Scientist: This site on aspartate carbamoyltransferase from Burkholderiales mixes greasy and aromatic side chains with arginines and glutamines. How does a nanobody cover the first kind while satisfying the second?

The target is: MRFTLTALTLFAAANVWAGQPHGALERRQETVAQRGAEVMPFELAATVHMFKKTADGGIQQVVARDRSDATQIRLIRRHLREIQQEFMRRDFSSPATIHGNDMPGLATLRNAKPDELLVYYRNVAAGAELVYHGSDAETIKAVHQWFDAQVSDHGADAIEMHHHHSK

The starting nanobody is: QVQLQESGGGLVQAGGSLRLSCVASGRGSSVDQAVWFRQAPGKERKFVAAIMGELTLYAESVKGRFTISRDNAKNTVHLQMNSLKPEDTAVYYCHSFMDEQAGEYWGKGTQVTVSS

The predicted pose of the binder on its target:
């Protein structure tokens, strides 16, 4: 009787991708882009996402590439206002749907007390930004780690801002 | 151009009440989001309460005694402080982030003194 091998080989296929860092990163970024398009109300490719680490936390800015695109601007602003209030309640389900529940720093942010993490909303030209303020070193580090993971996950759709920009 | 100005502090006996106000002014200012902090002598500045859209949050030490509220027509946030205790003695600061800089904007503060 022949029931020996077929099911075992199917389960091994997932492990092959873990051994190929270059191809695995590209596939993860494609998955993140697809999930982002399904979760965010604006077109990801029509926007610029900037992540800047600060001494007290960080700034996440989203702007429309076309500054005259009032529809994208309104969608960006609505979404960032929604997630600002979600994050103040420690509800990170929107980014977790996009990036997974195991992103660096995320567990610390989910557990932050009201005085440990504040998230402010602000309009900017052509979009909006969130300003993350951590009150202690552990929370600030978690914001930084989480920003780095988001920049890595988004690839070309996100920009990490540094003190000396490659402009 | 945005400014925050606190008022309503003073001296009160334990068990008393005060109402603090924070008025935002300047182009593009709003009170959709505001945070109260306080700083006692020799201590670090500590979170008291926040209002962010419809969401309100409180430090555990003031929950049930303090209420934050907003009057959009007057561009003002209020902190109603009831059942005041001597440990509530501090300078109270209104804070919001209303410019593109990463820095914090704070008013001058208003002194609250609660006597035994």
């Amino acid at each position: 009787m022949r029931f020996t091998l077929t099911a075992l080989t199917l389960f091994a296929a997932a492990n092959v991708w873990a051994g190929q860092p270059h191809g695995a990163l590209e596939r993860r970024q494609e998955t993140v882009a697809q999930r982002g398009a399904e979760v965010m109300p604006f077109e990801l490719a029509a926007t610029v996402h900037m992540f800047k680490k600060t001494a007290d936390g960080g700034i996440q800015q989203v702007v429309a590439r076309d500054r005259s695109d009032a529809t994208q601007i309104r969608l960006i602003r609505r979404h960032l206002r929604e997630i600002q209030q979600e994050f103040m309640r420690r509800d990170f389900s929107s980014p977790a749907t996009i990036h997974g529940n195991d992103m660096p720093g995320l567990a610390t942010l989910r557990n932050a007390k009201p005085d440990e993490l504040l998230v402010y909303y602000r309009n900017v030209a052509a979009g909006a930004e969130l300003v993350y303020h951590g009150s202690d070193a552990e929370t600030i580090k978690a914001v930084h780690q989480w920003f780095d993971a988001q920049v890595s996950d988004h690839g070309a759709d996100a920009i990490e801002m540094h003190h000396h920009h490659s402009k | 151009q945005v400014q925050l100005q606190e008022s309503g502090g003073g001296l009160v006996q334990a068990g008393g009440s005060l109402r603090l106000s924070c008025v935002a002014s300047g182009r593009g200012s709003s009170v959709d989001q505001a945070v109260w902090f306080r700083q006692a002598p020799g201590k670090e500045r500590k979170f008291v309460a926040a209002i962010m859209g419809e969401l309100t949050l409180y430090a555990e030490s003031v929950k049930g005694r303090f209420t934050i509220s907003r009057d959009n027509a007057k561009n003002t946030v209020h902190l109603q402080m009831n059942s005041l205790k001597p440990e509530d003695t501090a300078v109270y600061y209104c804070h919001s982030f209303m410019d593109e800089q990463a820095g914090e904007y704070w008013g001058k503060g208003t002194q609250v003194t609660v006597s035994s």

Colleague: Every structure here, like every gain, loss or tie, is computed rather than measured. Numbering is sequential along each chain, with no antibody scheme. Initially, binder Gln33, Val35, Met52, His95 and Phe97 gather around Tyr120 on a target strand. Binder Phe37 and Phe47 meet target Leu118, and CDR2 covers target Met88 on a helix.

Scientist: Would the first step, D99Q with Q101T, mature affinity?

Colleague: No, predicted affinity stays flat. In CDR3, Asp99 forms a salt bridge and a backbone hydrogen bond to target Arg122, whereas Gln99 merely rests against it. Binder position 101 loses a faint touch on that arginine. The salt bridge seems dispensable, and the starting sequence remains the working design.

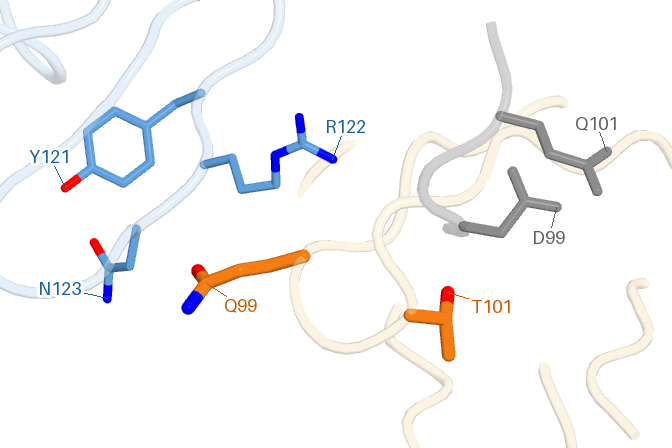
D99Q and Q101T, with old side chains gray, new ones orange, and target Tyr121, Arg122 and Asn123 blue. Each close-up shows one of several predicted models, with close polar atoms joined by dashes; the description keeps to bonds found in a majority of the models.

Scientist: Rate M98W with D99E: helps, hurts, or neutral?

Colleague: Neutral in the prediction, so neither is kept. Binder Trp98 only grazes target Arg122, as methionine does. The longer Glu99 moves its salt bridge to target Arg81, lies against Tyr121 and pairs backbones with Asn123, perhaps an even trade.

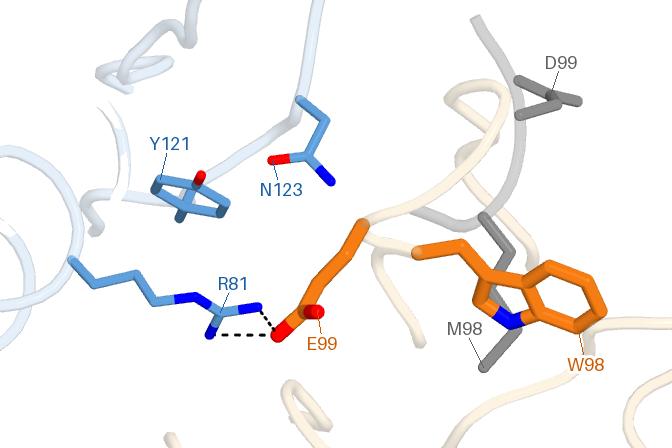
M98W and D99E, with target Arg81, Tyr121 and Asn123.

Scientist: Suppose E100N is introduced. What happens to binding?

Colleague: Little change is expected. Binder Glu100 hydrogen-bonds through its backbone to target Arg122, while Asn100 has no lasting contact. That bond apparently matters little, and the working design stands.

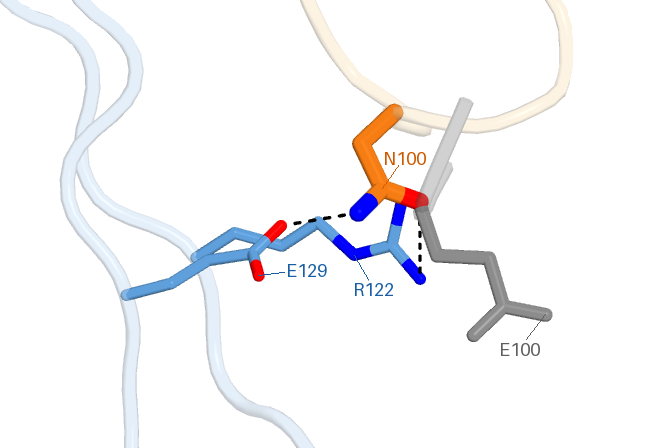
E100N, with target Arg122 and Glu129.

Scientist: Would Q33Y count as affinity-maturing?

Colleague: No, it sharply erodes predicted affinity. Gln33, in CDR1, lies against target Tyr120 and hydrogen-bonds to Gln84 and the Tyr121 backbone. With tyrosine, the binder cannot be placed reliably, so its new contacts are unknown. Plausibly the bulky ring cannot link helix and strand as the amide does. Gln33 stays.

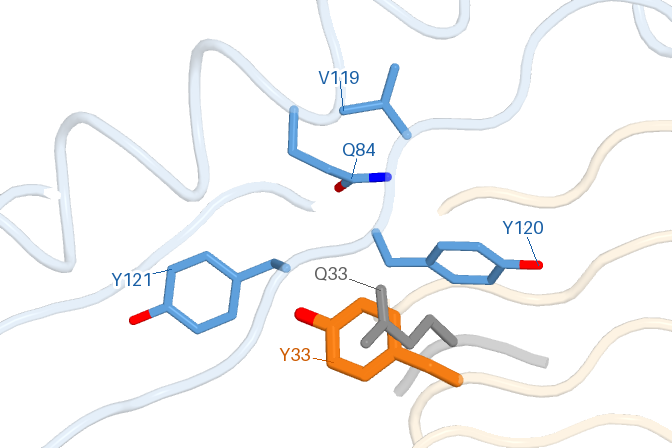
Q33Y, with target Gln84, Val119, Tyr120 and Tyr121.

Scientist: How do you rate D32Y with E100D?

Colleague: The pair helps predicted binding, and both mutations enter the working design. In CDR1, Asp32 has no stable partner, but Tyr32 lies against target Arg81 and Tyr121 and hydrogen-bonds to Gln84 and Gln85. Binder position 100 loses its bond to target Arg122, while binder Asp99 gains contact with target Asn123. Tyrosine, offering both a broad ring and a hydroxyl, is the likelier contributor, though this step doesn't isolate it.

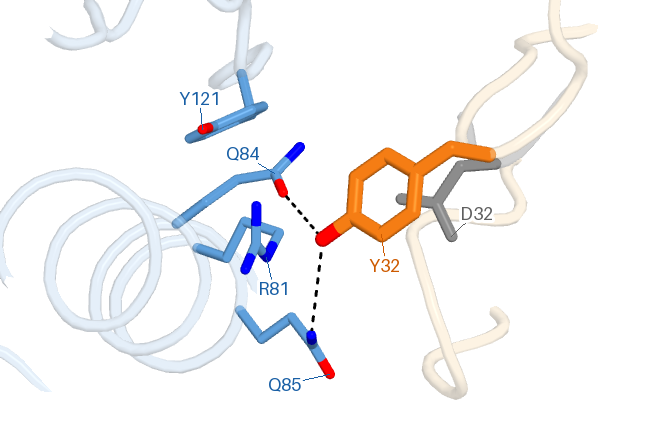
D32Y, with target Arg81, Gln84, Gln85 and Tyr121.

Scientist: Suppose Y32T and E54T go in next. What happens?

Colleague: Binding is expected to weaken, so both are dropped. Binder Thr32 keeps none of the tyrosine's contacts, presumably being too short. In CDR2, position 54 just brushes target Gln85 either way. That points toward the missing ring, without clearing E54T.

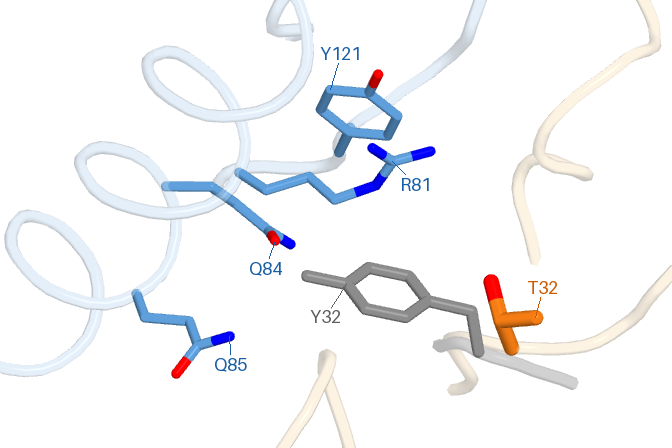
Y32T, with target Arg81, Gln84, Gln85 and Tyr121.

Scientist: Would F97L with D99F mature affinity?

Colleague: No, modelled affinity holds level, and neither is kept. Binder Leu97 retains target Tyr120 and Val131 but lets go of Arg122. Binder Phe99 spreads across target Arg81, Tyr121 and Asn123, pairing backbones with the last, while binder Tyr32 loses its bond to target Gln85. Gains and losses may cancel.

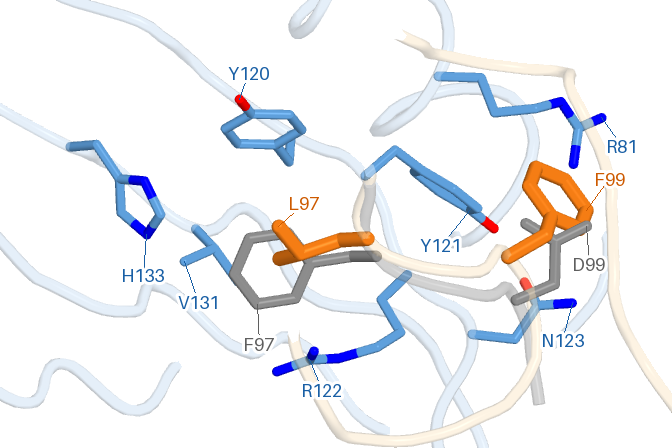
F97L and D99F, with target Arg81, Tyr120, Tyr121, Arg122, Asn123 and Val131.

Scientist: Does Y32G with G103Y help, hurt, or do neither?

Colleague: It hurts badly in the prediction and is discarded. Binder Gly32 has no side chain to replace the ring's packing and hydrogen bonds. In CDR3, Gly103 bonds through its backbone to target Arg122, which Tyr103 hardly reaches. Either loss could matter, and a new backbone bond from binder Met52 to target Gln85 apparently cannot compensate.

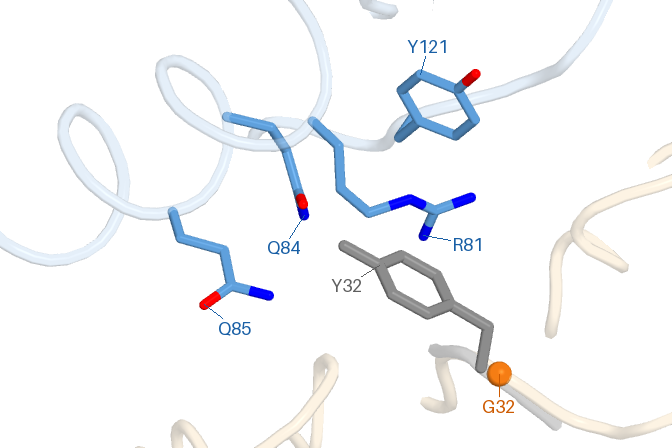
Y32G, with target Arg81, Gln84, Gln85 and Tyr121.

Scientist: What if D99E is introduced alone?

Colleague: Predicted binding hardly changes, so Asp99 stays. Instead of simply leaning on target Asn123, glutamate pairs backbones with it and forms a salt bridge with target Arg81. Binder Asp100 also bonds to that asparagine. Such polar contacts may only repay the cost of shedding water.

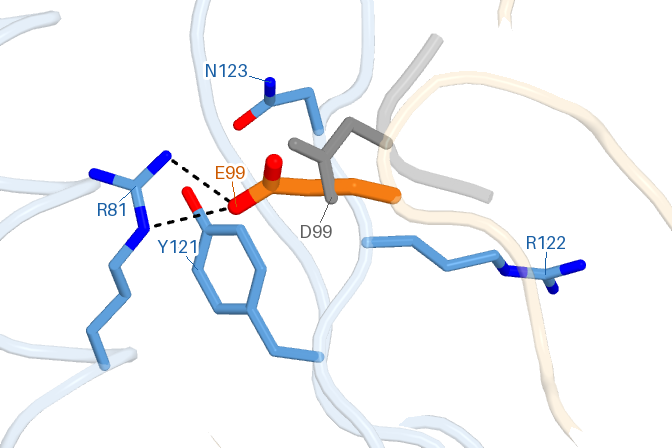
D99E, with target Arg81, Tyr121, Arg122 and Asn123.

Scientist: Is A102L with G103P an affinity-maturing change?

Colleague: No, it erodes computed affinity and is left behind. Binder position 102 skims target Arg122 with either side chain, while Pro103 loses glycine's backbone bond to it. Proline restricts the backbone and may distort the loop, although the leucine could share the blame.

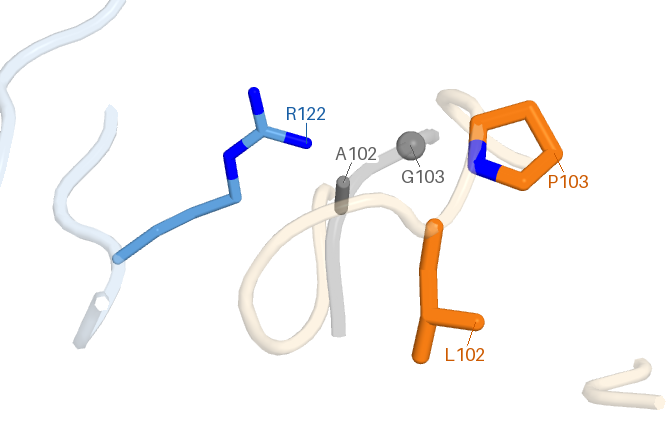
A102L and G103P, with target Arg122.

Scientist: What is your rating for H95Y with G103T?

Colleague: It is predicted to hurt severely, so the working design stands. His95, in CDR3, both touches and hydrogen-bonds to target Tyr120, whereas the larger Tyr95 keeps only the packing. Binder Thr103 gives up the backbone bond to target Arg122. Both original residues may supply a precise geometry, but their effects are entangled here.

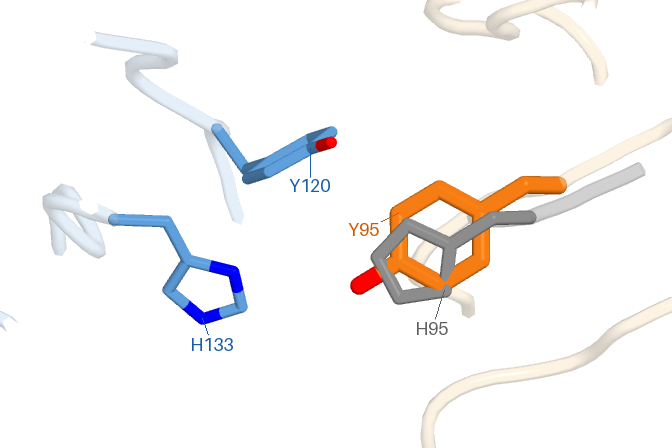
H95Y, with target Tyr120 and His133.

Scientist: Suppose H95I is the only mutation. What happens to binding?

Colleague: It is expected to weaken greatly, so His95 stays. Isoleucine's side chain cannot hydrogen-bond, and it loses even the packing against target Tyr120. Elsewhere, binder Tyr32 loses its bond to target Gln84, and binder Phe97 slips off target Val131. This suggests that the histidine helps seat the wider interface.

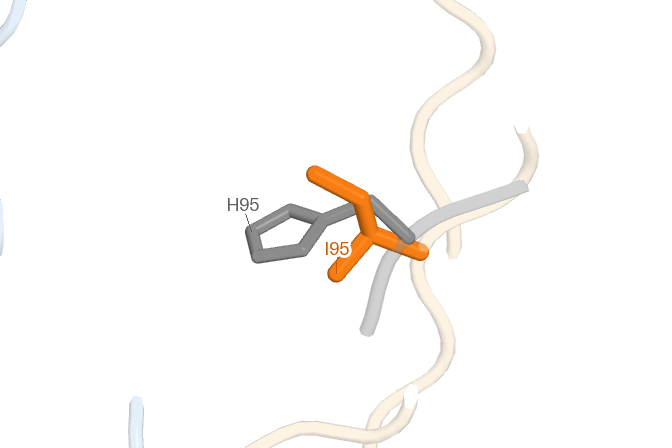
H95I, with the old binder laid onto the new pose and no target residue near enough to draw.

Scientist: Would L57G with F97Y mature affinity?

Colleague: No, predicted affinity is about the same, and neither is adopted. In CDR2, Gly57 gives up leucine's contact with target Met88. Binder Tyr97 keeps phenylalanine's partners and adds packing and a hydrogen bond to target His133. A gain may offset a loss, or both may be minor.

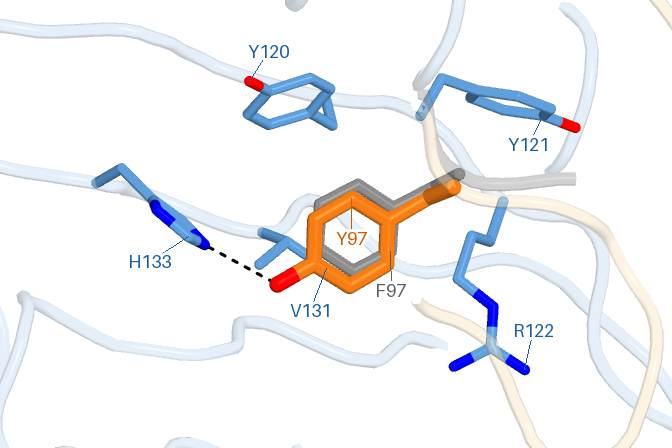
F97Y, with target Tyr120, Tyr121, Arg122, Val131 and His133.

Scientist: Rate M52Y with D99I.

Colleague: It hurts modelled binding and is set aside. In CDR2, Met52 fits against target Gln84, Met88, Val119 and Tyr120, and tyrosine misses Val119. Binder Ile99 meets target Tyr121 and pairs backbones with Asn123, while binder Tyr32 loses its packing on target Tyr121 and its bond to Gln84. Either mutation might be displacing that ring.

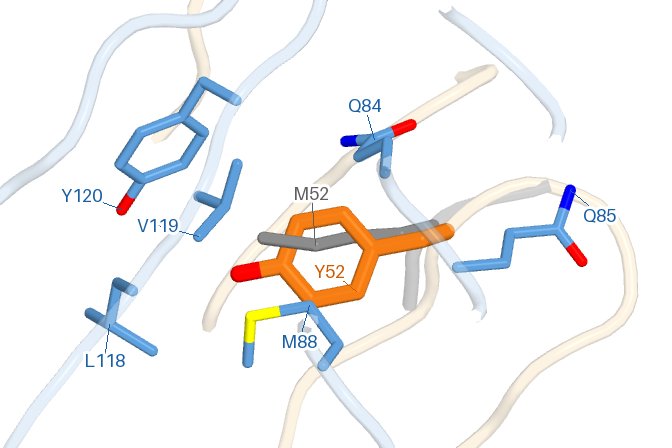
M52Y, with target Gln84, Gln85, Met88, Leu118, Val119 and Tyr120.

Scientist: Suppose F97M is introduced. What happens?

Colleague: Binding is predicted to improve, and the mutation joins the working design. Binder Met97 keeps phenylalanine's contacts with target Tyr120, Arg122 and Val131 and adds His133, though binder Tyr32 loses its bond to target Gln85. A flexible chain may fit these strands more snugly than a ring. Tyrosine also reaches His133, with no net gain alongside L57G, so that contact may not be the whole explanation.

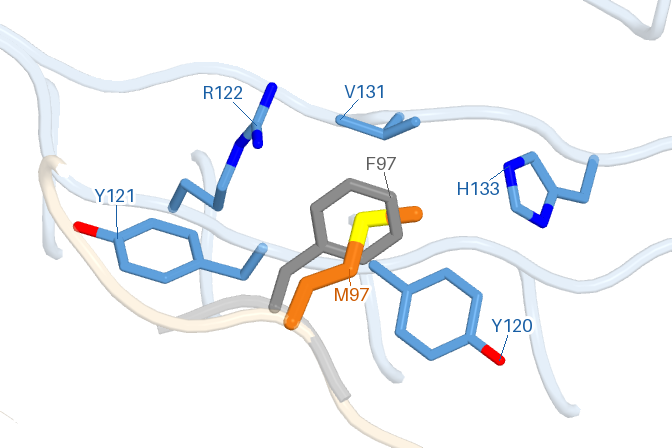
F97M, with target Tyr120, Tyr121, Arg122, Val131 and His133.

Scientist: Which design comes out best overall?

Colleague: The one carrying D32Y, F97M and E100D. Its interface is confidently modelled, and it is predicted to be far better than the start.

Its sequence is: QVQLQESGGGLVQAGGSLRLSCVASGRGSSVYQAVWFRQAPGKERKFVAAIMGELTLYAESVKGRFTISRDNAKNTVHLQMNSLKPEDTAVYYCHSMMDDQAGEYWGKGTQVTVSS

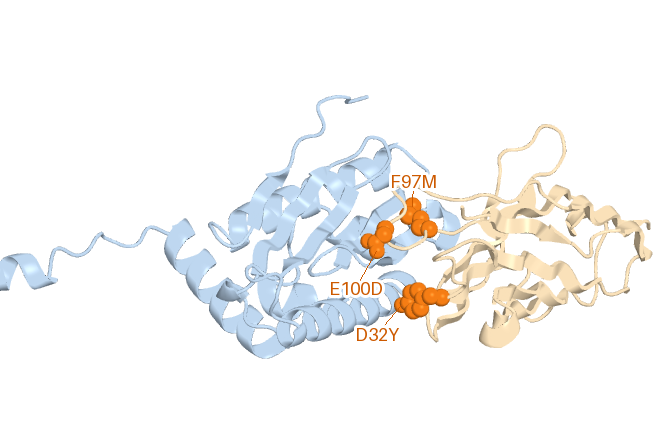
The final complex, with the target pale blue, the binder pale orange, and the side chains changed by D32Y, F97M and E100D as orange spheres.

Scientist: So what does this target want from a binder?

Colleague: The predictions favor well-placed polar groups around target Tyr120: binder His95 bonding to it, and binder Gln33 linking target Gln84 to the Tyr121 backbone. They favor tyrosine at binder position 32, against target Arg81 and Tyr121, and flexible methionine at 97, across the strands. Binder Met52, Leu55 and Leu57 cover target Met88, while binder Phe37 and Phe47 cover target Leu118, though none of these is varied alone.

They disfavor tyrosine at binder position 33 and isoleucine at 95. On the less direct evidence of paired mutations, they also discourage shrinking Tyr32, replacing Gly103, or putting tyrosine at 52 or 95. Binder positions 98 to 101 look more tolerant, but adding a salt bridge there brings no predicted gain.